# Single substitutions in a nanobody modelled against a bacterial DUF2190 family protein

The starting design was a 123-residue nanobody (VHH) that sat across strands and loops of its target, a bacterial DUF2190 family protein, using all three complementarity-determining regions (CDRs). All complexes described here were computed models, and all binding outcomes were predictions rather than measurements.

Target sequence: MANNFIQPGQVLTLTAPAGGVVSGGGYLVGDLFAVALHKAEAGDAFEGQLTGVWSLPKTSAQAWTEGAKIYWDGSKATTVSTDNTLIGHAAAAAVNPSGTGLVRLSA

Starting design: QVQLQESGGGLVQAGGSLRLSCTTSGRTSGILDDSWFRQAPGEEREFVGAIMVNSGITYYADSVKGRFTISRDNAKNTFYLQMNSLKTEDTAVYYCAAEVLLDRRSLKLERYWGQGTQVTVSS

In silico complex, binder last:
Amino acid sequence: MANNFIQPGQVLTLTAPAGGVVSGGGYLVGDLFAVALHKAEAGDAFEGQLTGVWSLPKTSAQAWTEGAKIYWDGSKATTVSTDNTLIGHAAAAAVNPSGTGLVRLSA
Amino acid sequence: QVQLQESGGGLVQAGGSLRLSCTTSGRTSGILDDSWFRQAPGEEREFVGAIMVNSGITYYADSVKGRFTISRDNAKNTFYLQMNSLKTEDTAVYYCAAEVLLDRRSLKLERYWGQGTQVTVSS
């Protein structure tokens, strides 16, 4: 292992954004997308998971194909890239309409 | 398989309130979200709102934000749509639905629907 290894990086201690975080919610810290592993108040530290397949709210009137690029609009997963942050890929297809998508995080 | 049954529909005057209930039964362990849709005559079924079962996060269609609230009672396997400040354009058949992860390995999803309950908002 190289001397500059610090940690695996799948989970980071991050600062909860405005509004705080709840367990299982998806959040942007800068351009990092993480799923909160526990609740935390705004400004407090939380453990954020950056990898794995997660169920996330999605734009409802939108079908996904397996493997589609998935972005975060601030509150929901979407296939729309404009002004949104890439967070990973669809781990399964989703029908139009549907409220939940399965996303493999690409971090 | 998951069975859903709506109740609480009816006739209400504009500006009034109504609370819909949806009871879920069967194999409920894989439910990812509980949601409400509605369909007016001659229109497509539209999304109203949803609650993510594990996180409790709710989200709504723009047309109902601030007026409608979704909640869940895990002990009763029931989720609710509280509709306040009702407008005549809210008149529709309301459907509850659940998105279910059937298999964690294959990631198979399936959506189940209730039979619908009529809500009529009179002026």

Numbering is sequential along each chain, not by an antibody scheme, and residues belong to the binder unless assigned to the target.

In CDR1, Leu32 lay against target Ser55 and Thr100, and Asp33 hydrogen-bonded to that threonine. In CDR2, Met52 met target Leu56 and Pro57, Ser55 met target Gly24, Ile57 met target Val22, and Tyr59 engaged target Pro57 and Gly99. In CDR3, Leu107 and Leu109 shared target Leu102. Framework residues Phe37 and Phe47 rested on target Pro97 and Ser60, respectively.

## 1. Leu101Trp

The short version for Leu101Trp: no predicted change in binding. In CDR3, leucine had only grazed target Leu102, whereas tryptophan packed against it. The pose shifted, however, and Asp33 lost its hydrogen bond to the backbone of target Thr100, so gains and losses may have cancelled. The starting design was retained.

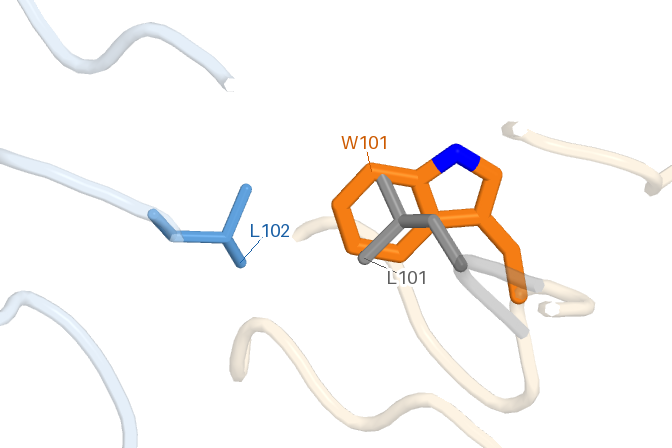
Leu101Trp beside target Leu102, with the old side chain in gray, the new one in orange and the target in blue. These views use one predicted model apiece and draw its polar contacts as dashes; some don't hold up in repeat predictions, and the text doesn't count them.

## 2. Thr28Ile

For the Thr28Ile candidate, predicted binding was on a par with the starting design, which stayed in place. Neither side chain at this CDR1 position made lasting contact with the target, so the added hydrophobic surface presumably had no partner.

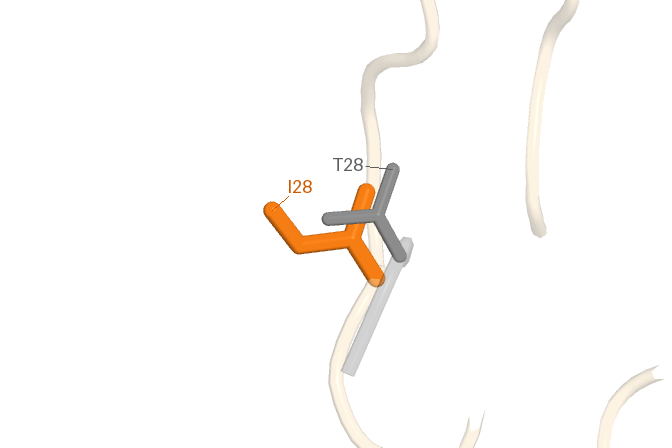
Thr28Ile, with no target residue near enough to draw.

## 3. Glu99Arg

Per the model, Glu99Arg probably lowered affinity sharply, and it was discarded. Glu99 in CDR3 had lightly touched target Ser98 and Thr100. The arginine candidate could not be placed reliably, so crowding of this loop by the longer, positive side chain was only a possible explanation.

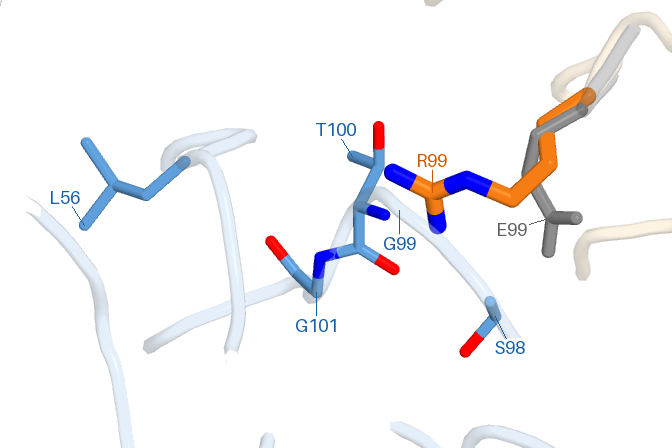
Glu99Arg laid onto the earlier pose, near target Leu56 and Ser98 through Gly101.

## 4. Asp33Lys

The Asp33Lys candidate was expected to bind far more weakly than the starting design and was dropped. Aspartate had hydrogen-bonded to both the backbone and side chain of target Thr100, while lysine yielded no dependable pose. A lysine ammonium group cannot accept hydrogen bonds as a carboxylate does, which may explain the loss.

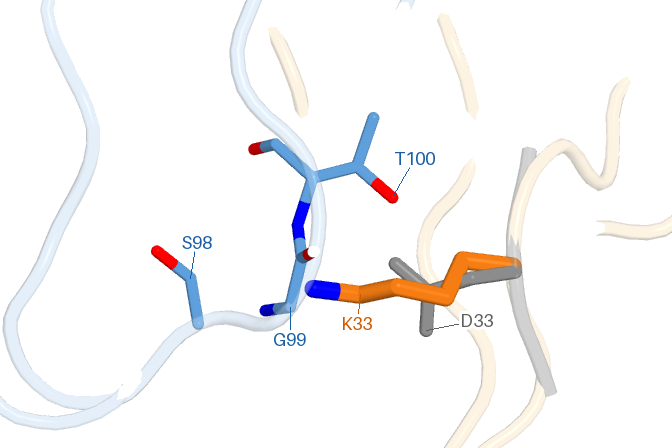
Asp33Lys laid onto the earlier pose, near target Ser98, Gly99 and Thr100.

## 5. Glu99Gln

In short, Glu99Gln was predicted to strengthen binding, and this candidate became the best design so far. Where glutamate had made marginal contact, glutamine packed against target Thr100 and hydrogen-bonded to its backbone. Trp113 also reached target Pro97. An amide keeps roughly the size of glutamate but is neutral and can donate hydrogen bonds, which plausibly suited this uncharged segment.

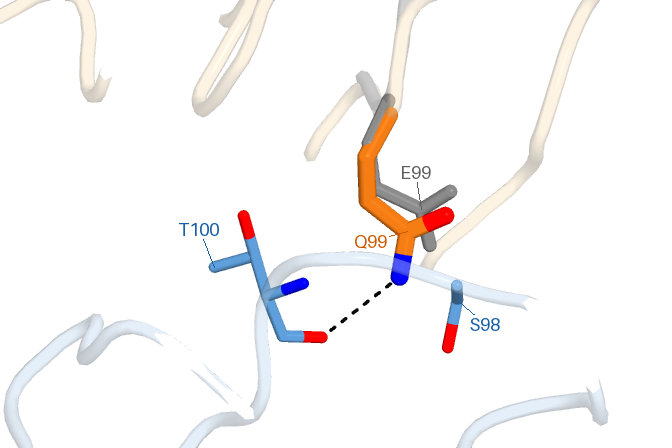
Glu99Gln with target Ser98 and Thr100.

## 6. Leu109Gln

For Leu109Gln, the computed result was a gain in binding over the best design so far, and it was carried forward with Gln99. Both side chains lay against target Leu102. Phe47 gained contact with target Gly99 and Met52 with target Ser55, while Leu32 and Asp33 lost contacts. This mixed exchange did not clearly explain the gain.

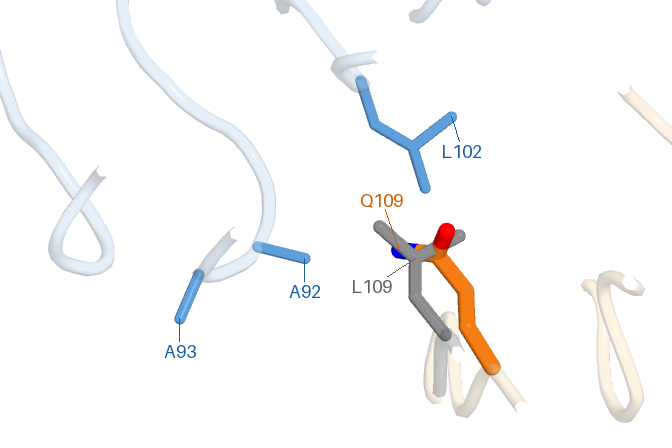
Leu109Gln with target Ala92, Ala93 and Leu102.

## 7. Met52Leu

According to the model, Met52Leu probably lowered affinity, so methionine stayed. It had spanned target Ser55, Leu56, Pro57 and Thr100, whereas leucine kept only target Leu56 and Thr100. The shorter, branched side chain seemed less able to spread across this patch.

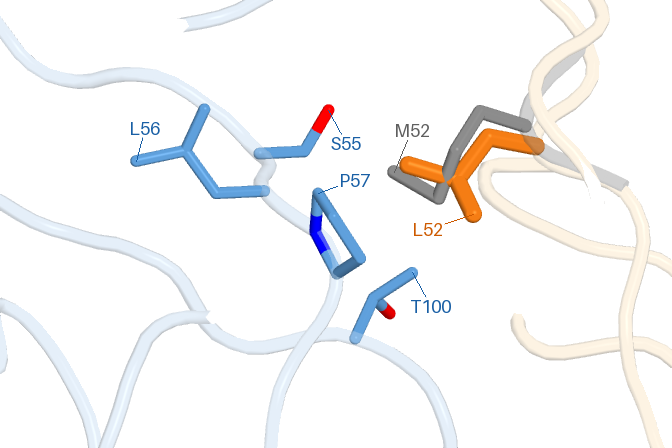
Met52Leu with target Ser55, Leu56, Pro57 and Thr100.

## 8. Gln109Pro

Gln109Pro was expected to bind much more weakly than the best design so far and was set aside. Proline still touched target Leu102, but nearby Leu107 lost target Ala91, among other rearrangements. Proline restricts the backbone and removes its amide hydrogen, so it may have strained CDR3.

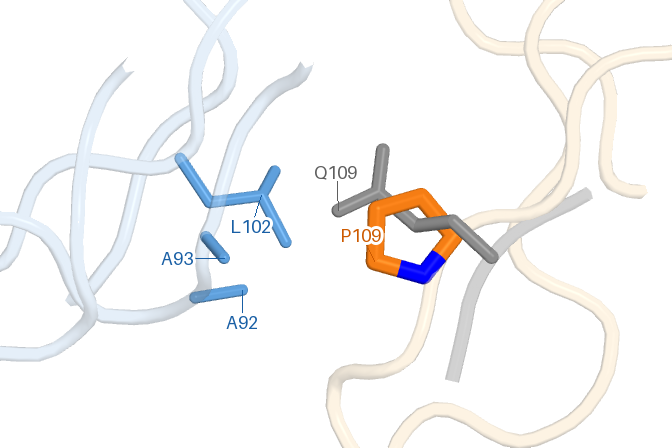
Gln109Pro with target Ala92, Ala93 and Leu102.

## 9. Gln109Met

The short version for Gln109Met: predicted binding was about the same, and glutamine was kept. Methionine preserved the contact with target Leu102, and Asp33 regained a backbone hydrogen bond while Phe47 and Met52 each lost a contact. The tie suggested that length and flexibility mattered more here than polarity.

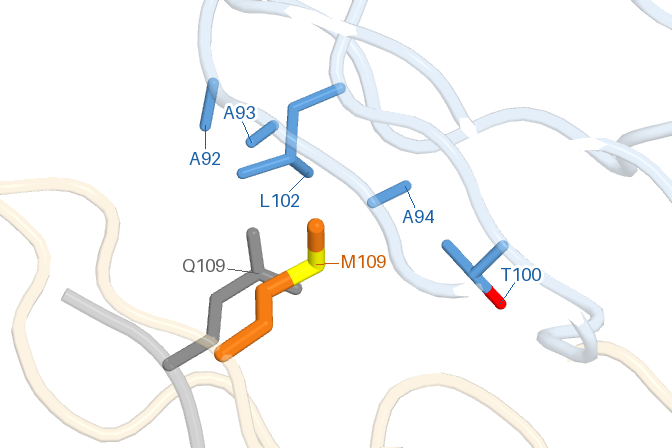
Gln109Met with target Ala92, Ala93, Ala94, Thr100 and Leu102.

## 10. Ser55Leu

For Ser55Leu in the binder, predicted binding fell far below the best design so far, and serine was retained. Both residues sat against target Gly24, and Tyr59 even gained a hydrogen bond to target Thr100, so the contacts did not explain the loss. A close approach to glycine may leave little room for leucine.

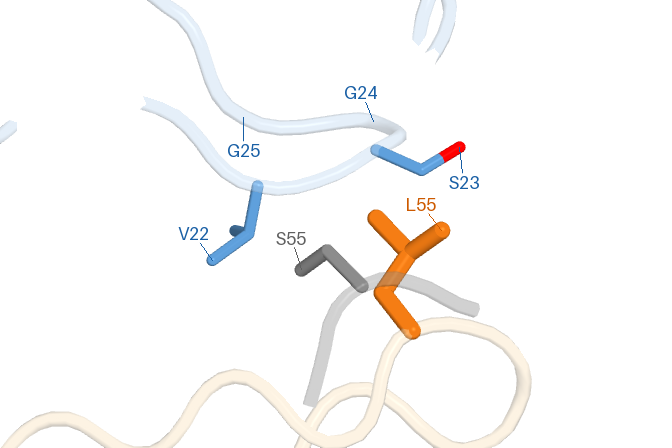
Ser55Leu with target Val22, Ser23, Gly24 and Gly25.

## 11. Leu107Val

Per the model, Leu107Val probably reduced affinity, and it was not kept. Leucine had bridged target Ala91 and Leu102, but valine reached only the latter. Being one carbon shorter, it apparently covered less of this hydrophobic patch.

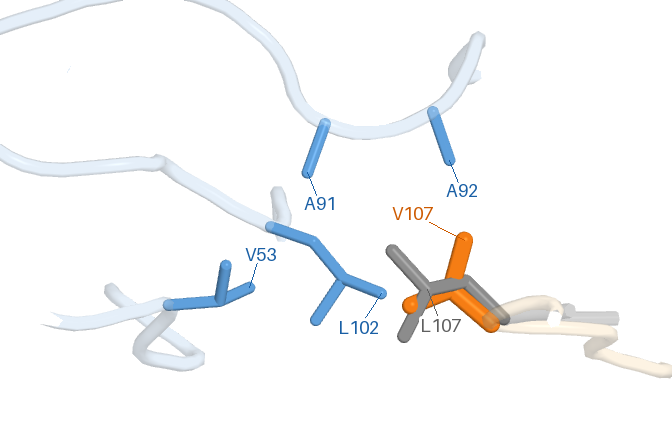
Leu107Val with target Val53, Ala91, Ala92 and Leu102.

## 12. Asn54Gln

The Asn54Gln candidate was expected to bind about as tightly as the best design so far and did not replace it. Either amide at this CDR2 position merely brushed target Ser23, consistent with a peripheral role. Phe47 lost target Gly99 without evident cost.

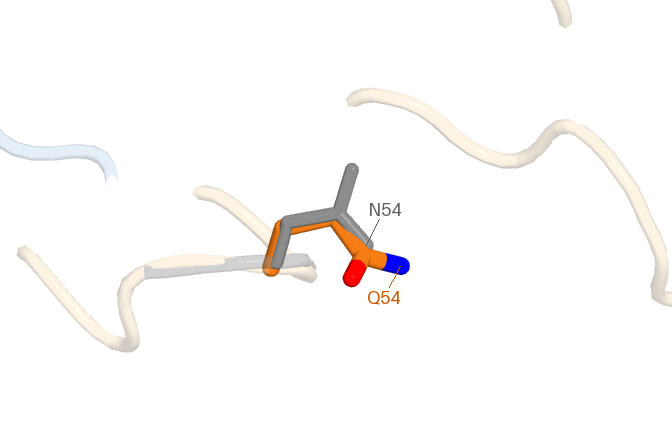
Asn54Gln, with no target residue near enough to draw.

## 13. Gln109Val

In brief, Gln109Val was predicted to weaken binding, and glutamine stayed. Valine still met target Leu102. Phe47 and Met52 each lost a contact, but the same losses had been harmless with Met109. Valine's short reach or its branching next to the backbone was therefore a more plausible cause.

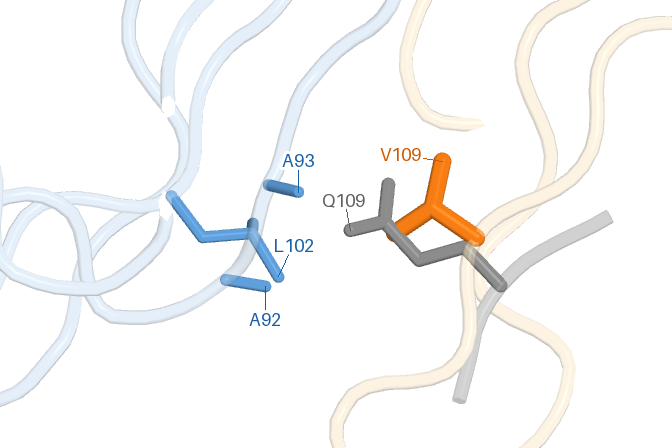
Gln109Val with target Ala92, Ala93 and Leu102.

## 14. Ile57Leu

For Ile57Leu, the modelled result was a loss of binding relative to the best design so far, so isoleucine remained. Both isomers rested on target Val22, leaving the contacts uninformative. Moving the branch point may have loosened the fit.

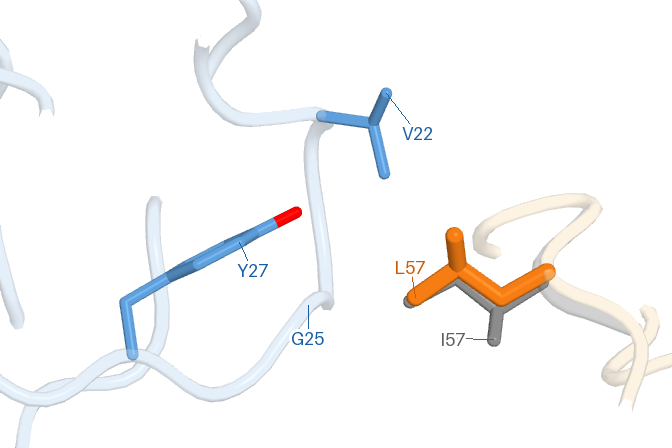
Ile57Leu with target Val22, Gly25 and Tyr27.

## 15. Asp33Thr

The model indicated that Asp33Thr probably lowered affinity greatly, and it was rejected. Aspartate had hydrogen-bonded to target Thr100, whereas the threonine candidate had no reliable placement. A small polar side chain was apparently no replacement for the carboxylate.

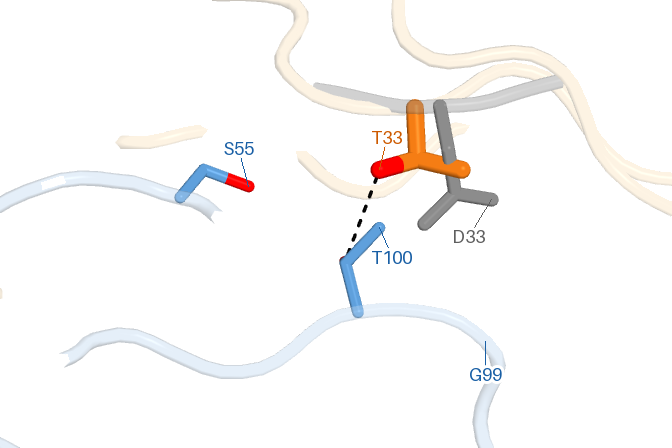
Asp33Thr with target Ser55, Gly99 and Thr100.

## 16. Arg111Ile

Arg111Ile was expected to bind more tightly than the best design so far, and it joined Gln99 and Gln109. This CDR3 substitution gave up a hydrogen bond to the backbone of target Pro97 but kept contact with target Ser98. Meanwhile, Asp33 and Gln99 gained hydrogen bonds to the backbone of target Thr100 and Gly99, respectively. The compact, uncharged isoleucine may have let that segment settle against them.

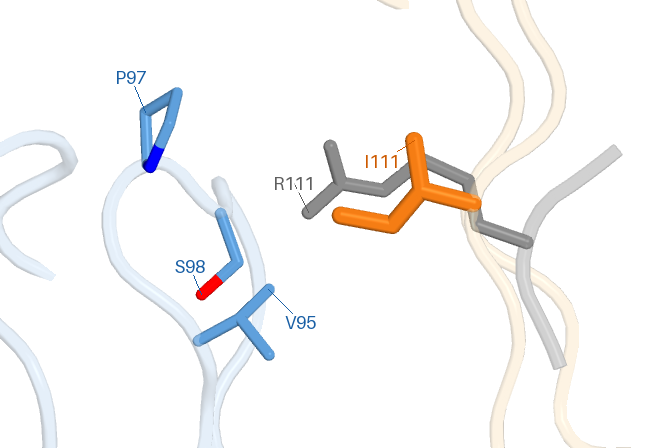
Arg111Ile with target Val95, Pro97 and Ser98.

## 17. Leu101Ile

The short version for Leu101Ile: no change in binding was expected, so leucine was kept. Both isomers only skimmed target Leu102. Together with the tryptophan result, this suggested tolerance for hydrophobic side chains of different shapes.

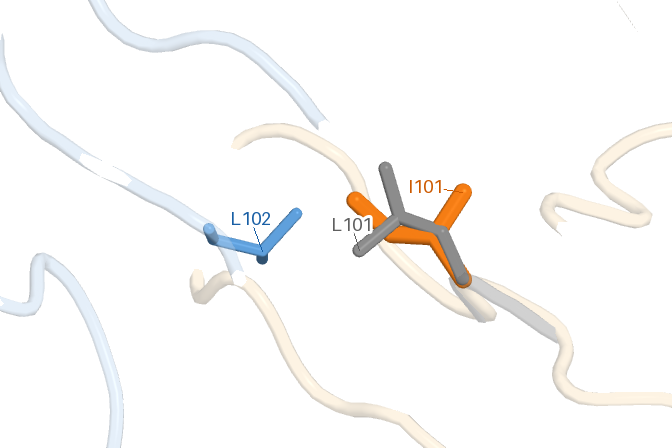
Leu101Ile with target Leu102.

## 18. Met52Leu

With Ile111 now present, Met52Leu gave a predicted loss of binding relative to the best design so far and was not adopted. Methionine had touched target Leu56, Pro57 and Thr100, while leucine held only the proline. In both backgrounds, leucine covered less of the patch.

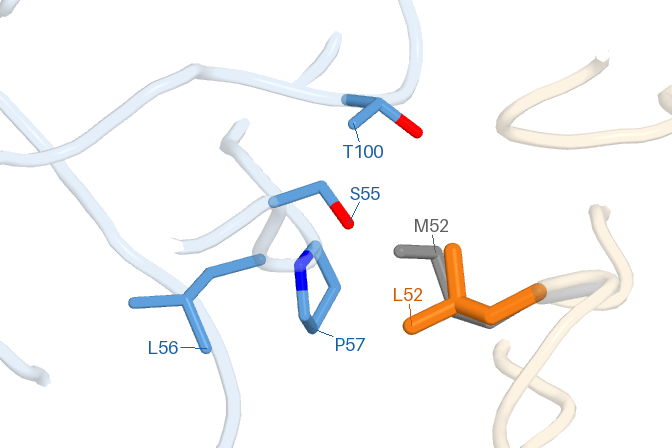
Met52Leu with target Ser55, Leu56, Pro57 and Thr100.

## 19. Asp33Gln

Per the model, Asp33Gln probably lowered affinity, and aspartate was retained. Glutamine lay against target Gly99 and Thr100, but exchanged aspartate's hydrogen bonds to the threonine for one to the glycine backbone. Its amide may have offered a partial substitute, which would fit a milder loss than with Lys33 or Thr33.

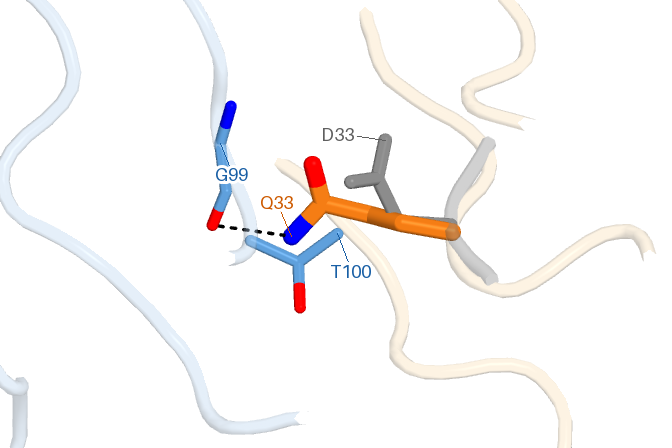
Asp33Gln with target Gly99 and Thr100.

## The final design and the target's preferences

The best design overall carried Glu99Gln, Leu109Gln and Arg111Ile, all in CDR3. It was predicted to bind far better than the starting design, and its interface was modelled with confidence.

Final design: QVQLQESGGGLVQAGGSLRLSCTTSGRTSGILDDSWFRQAPGEEREFVGAIMVNSGITYYADSVKGRFTISRDNAKNTFYLQMNSLKTEDTAVYYCAAQVLLDRRSLKQEIYWGQGTQVTVSS

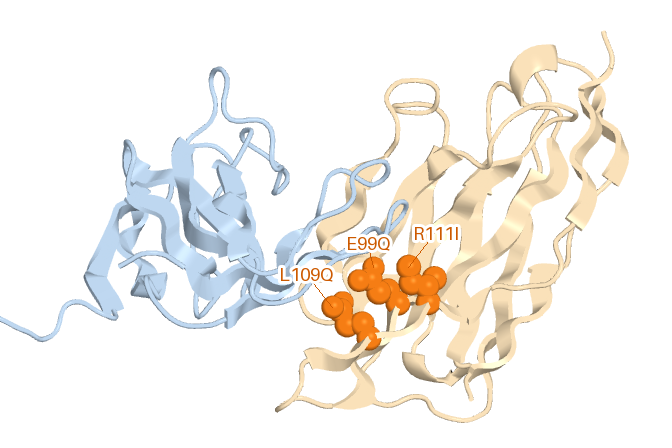
The final complex, with the target in pale blue, the binder in pale orange and the side chains that differ from the start as orange spheres.

The predictions favored a binder that hydrogen-bonds to target Gly99 and Thr100, through aspartate at position 33 and neutral glutamine at 99, with isoleucine preferred to arginine at 111. Around this polar center they favored methionine at 52 across target Leu56 and Pro57, isoleucine at 57 against target Val22, and a small serine at 55 beside target Gly24. Near target Leu102, they favored leucine at 107 and a long, flexible glutamine or methionine at 109. Leu32, Phe37, Phe47 and Tyr59 also lined the interface but were never varied, while the substitutions tried at 28, 54 and 101 made little difference.

The predictions weighed most heavily against lysine or threonine at 33, arginine at 99, leucine at 55 and proline at 109. They also disfavored glutamine at 33, valine at 109, and even conservative hydrophobic swaps at 52, 57 and 107, where reach and shape appeared to matter.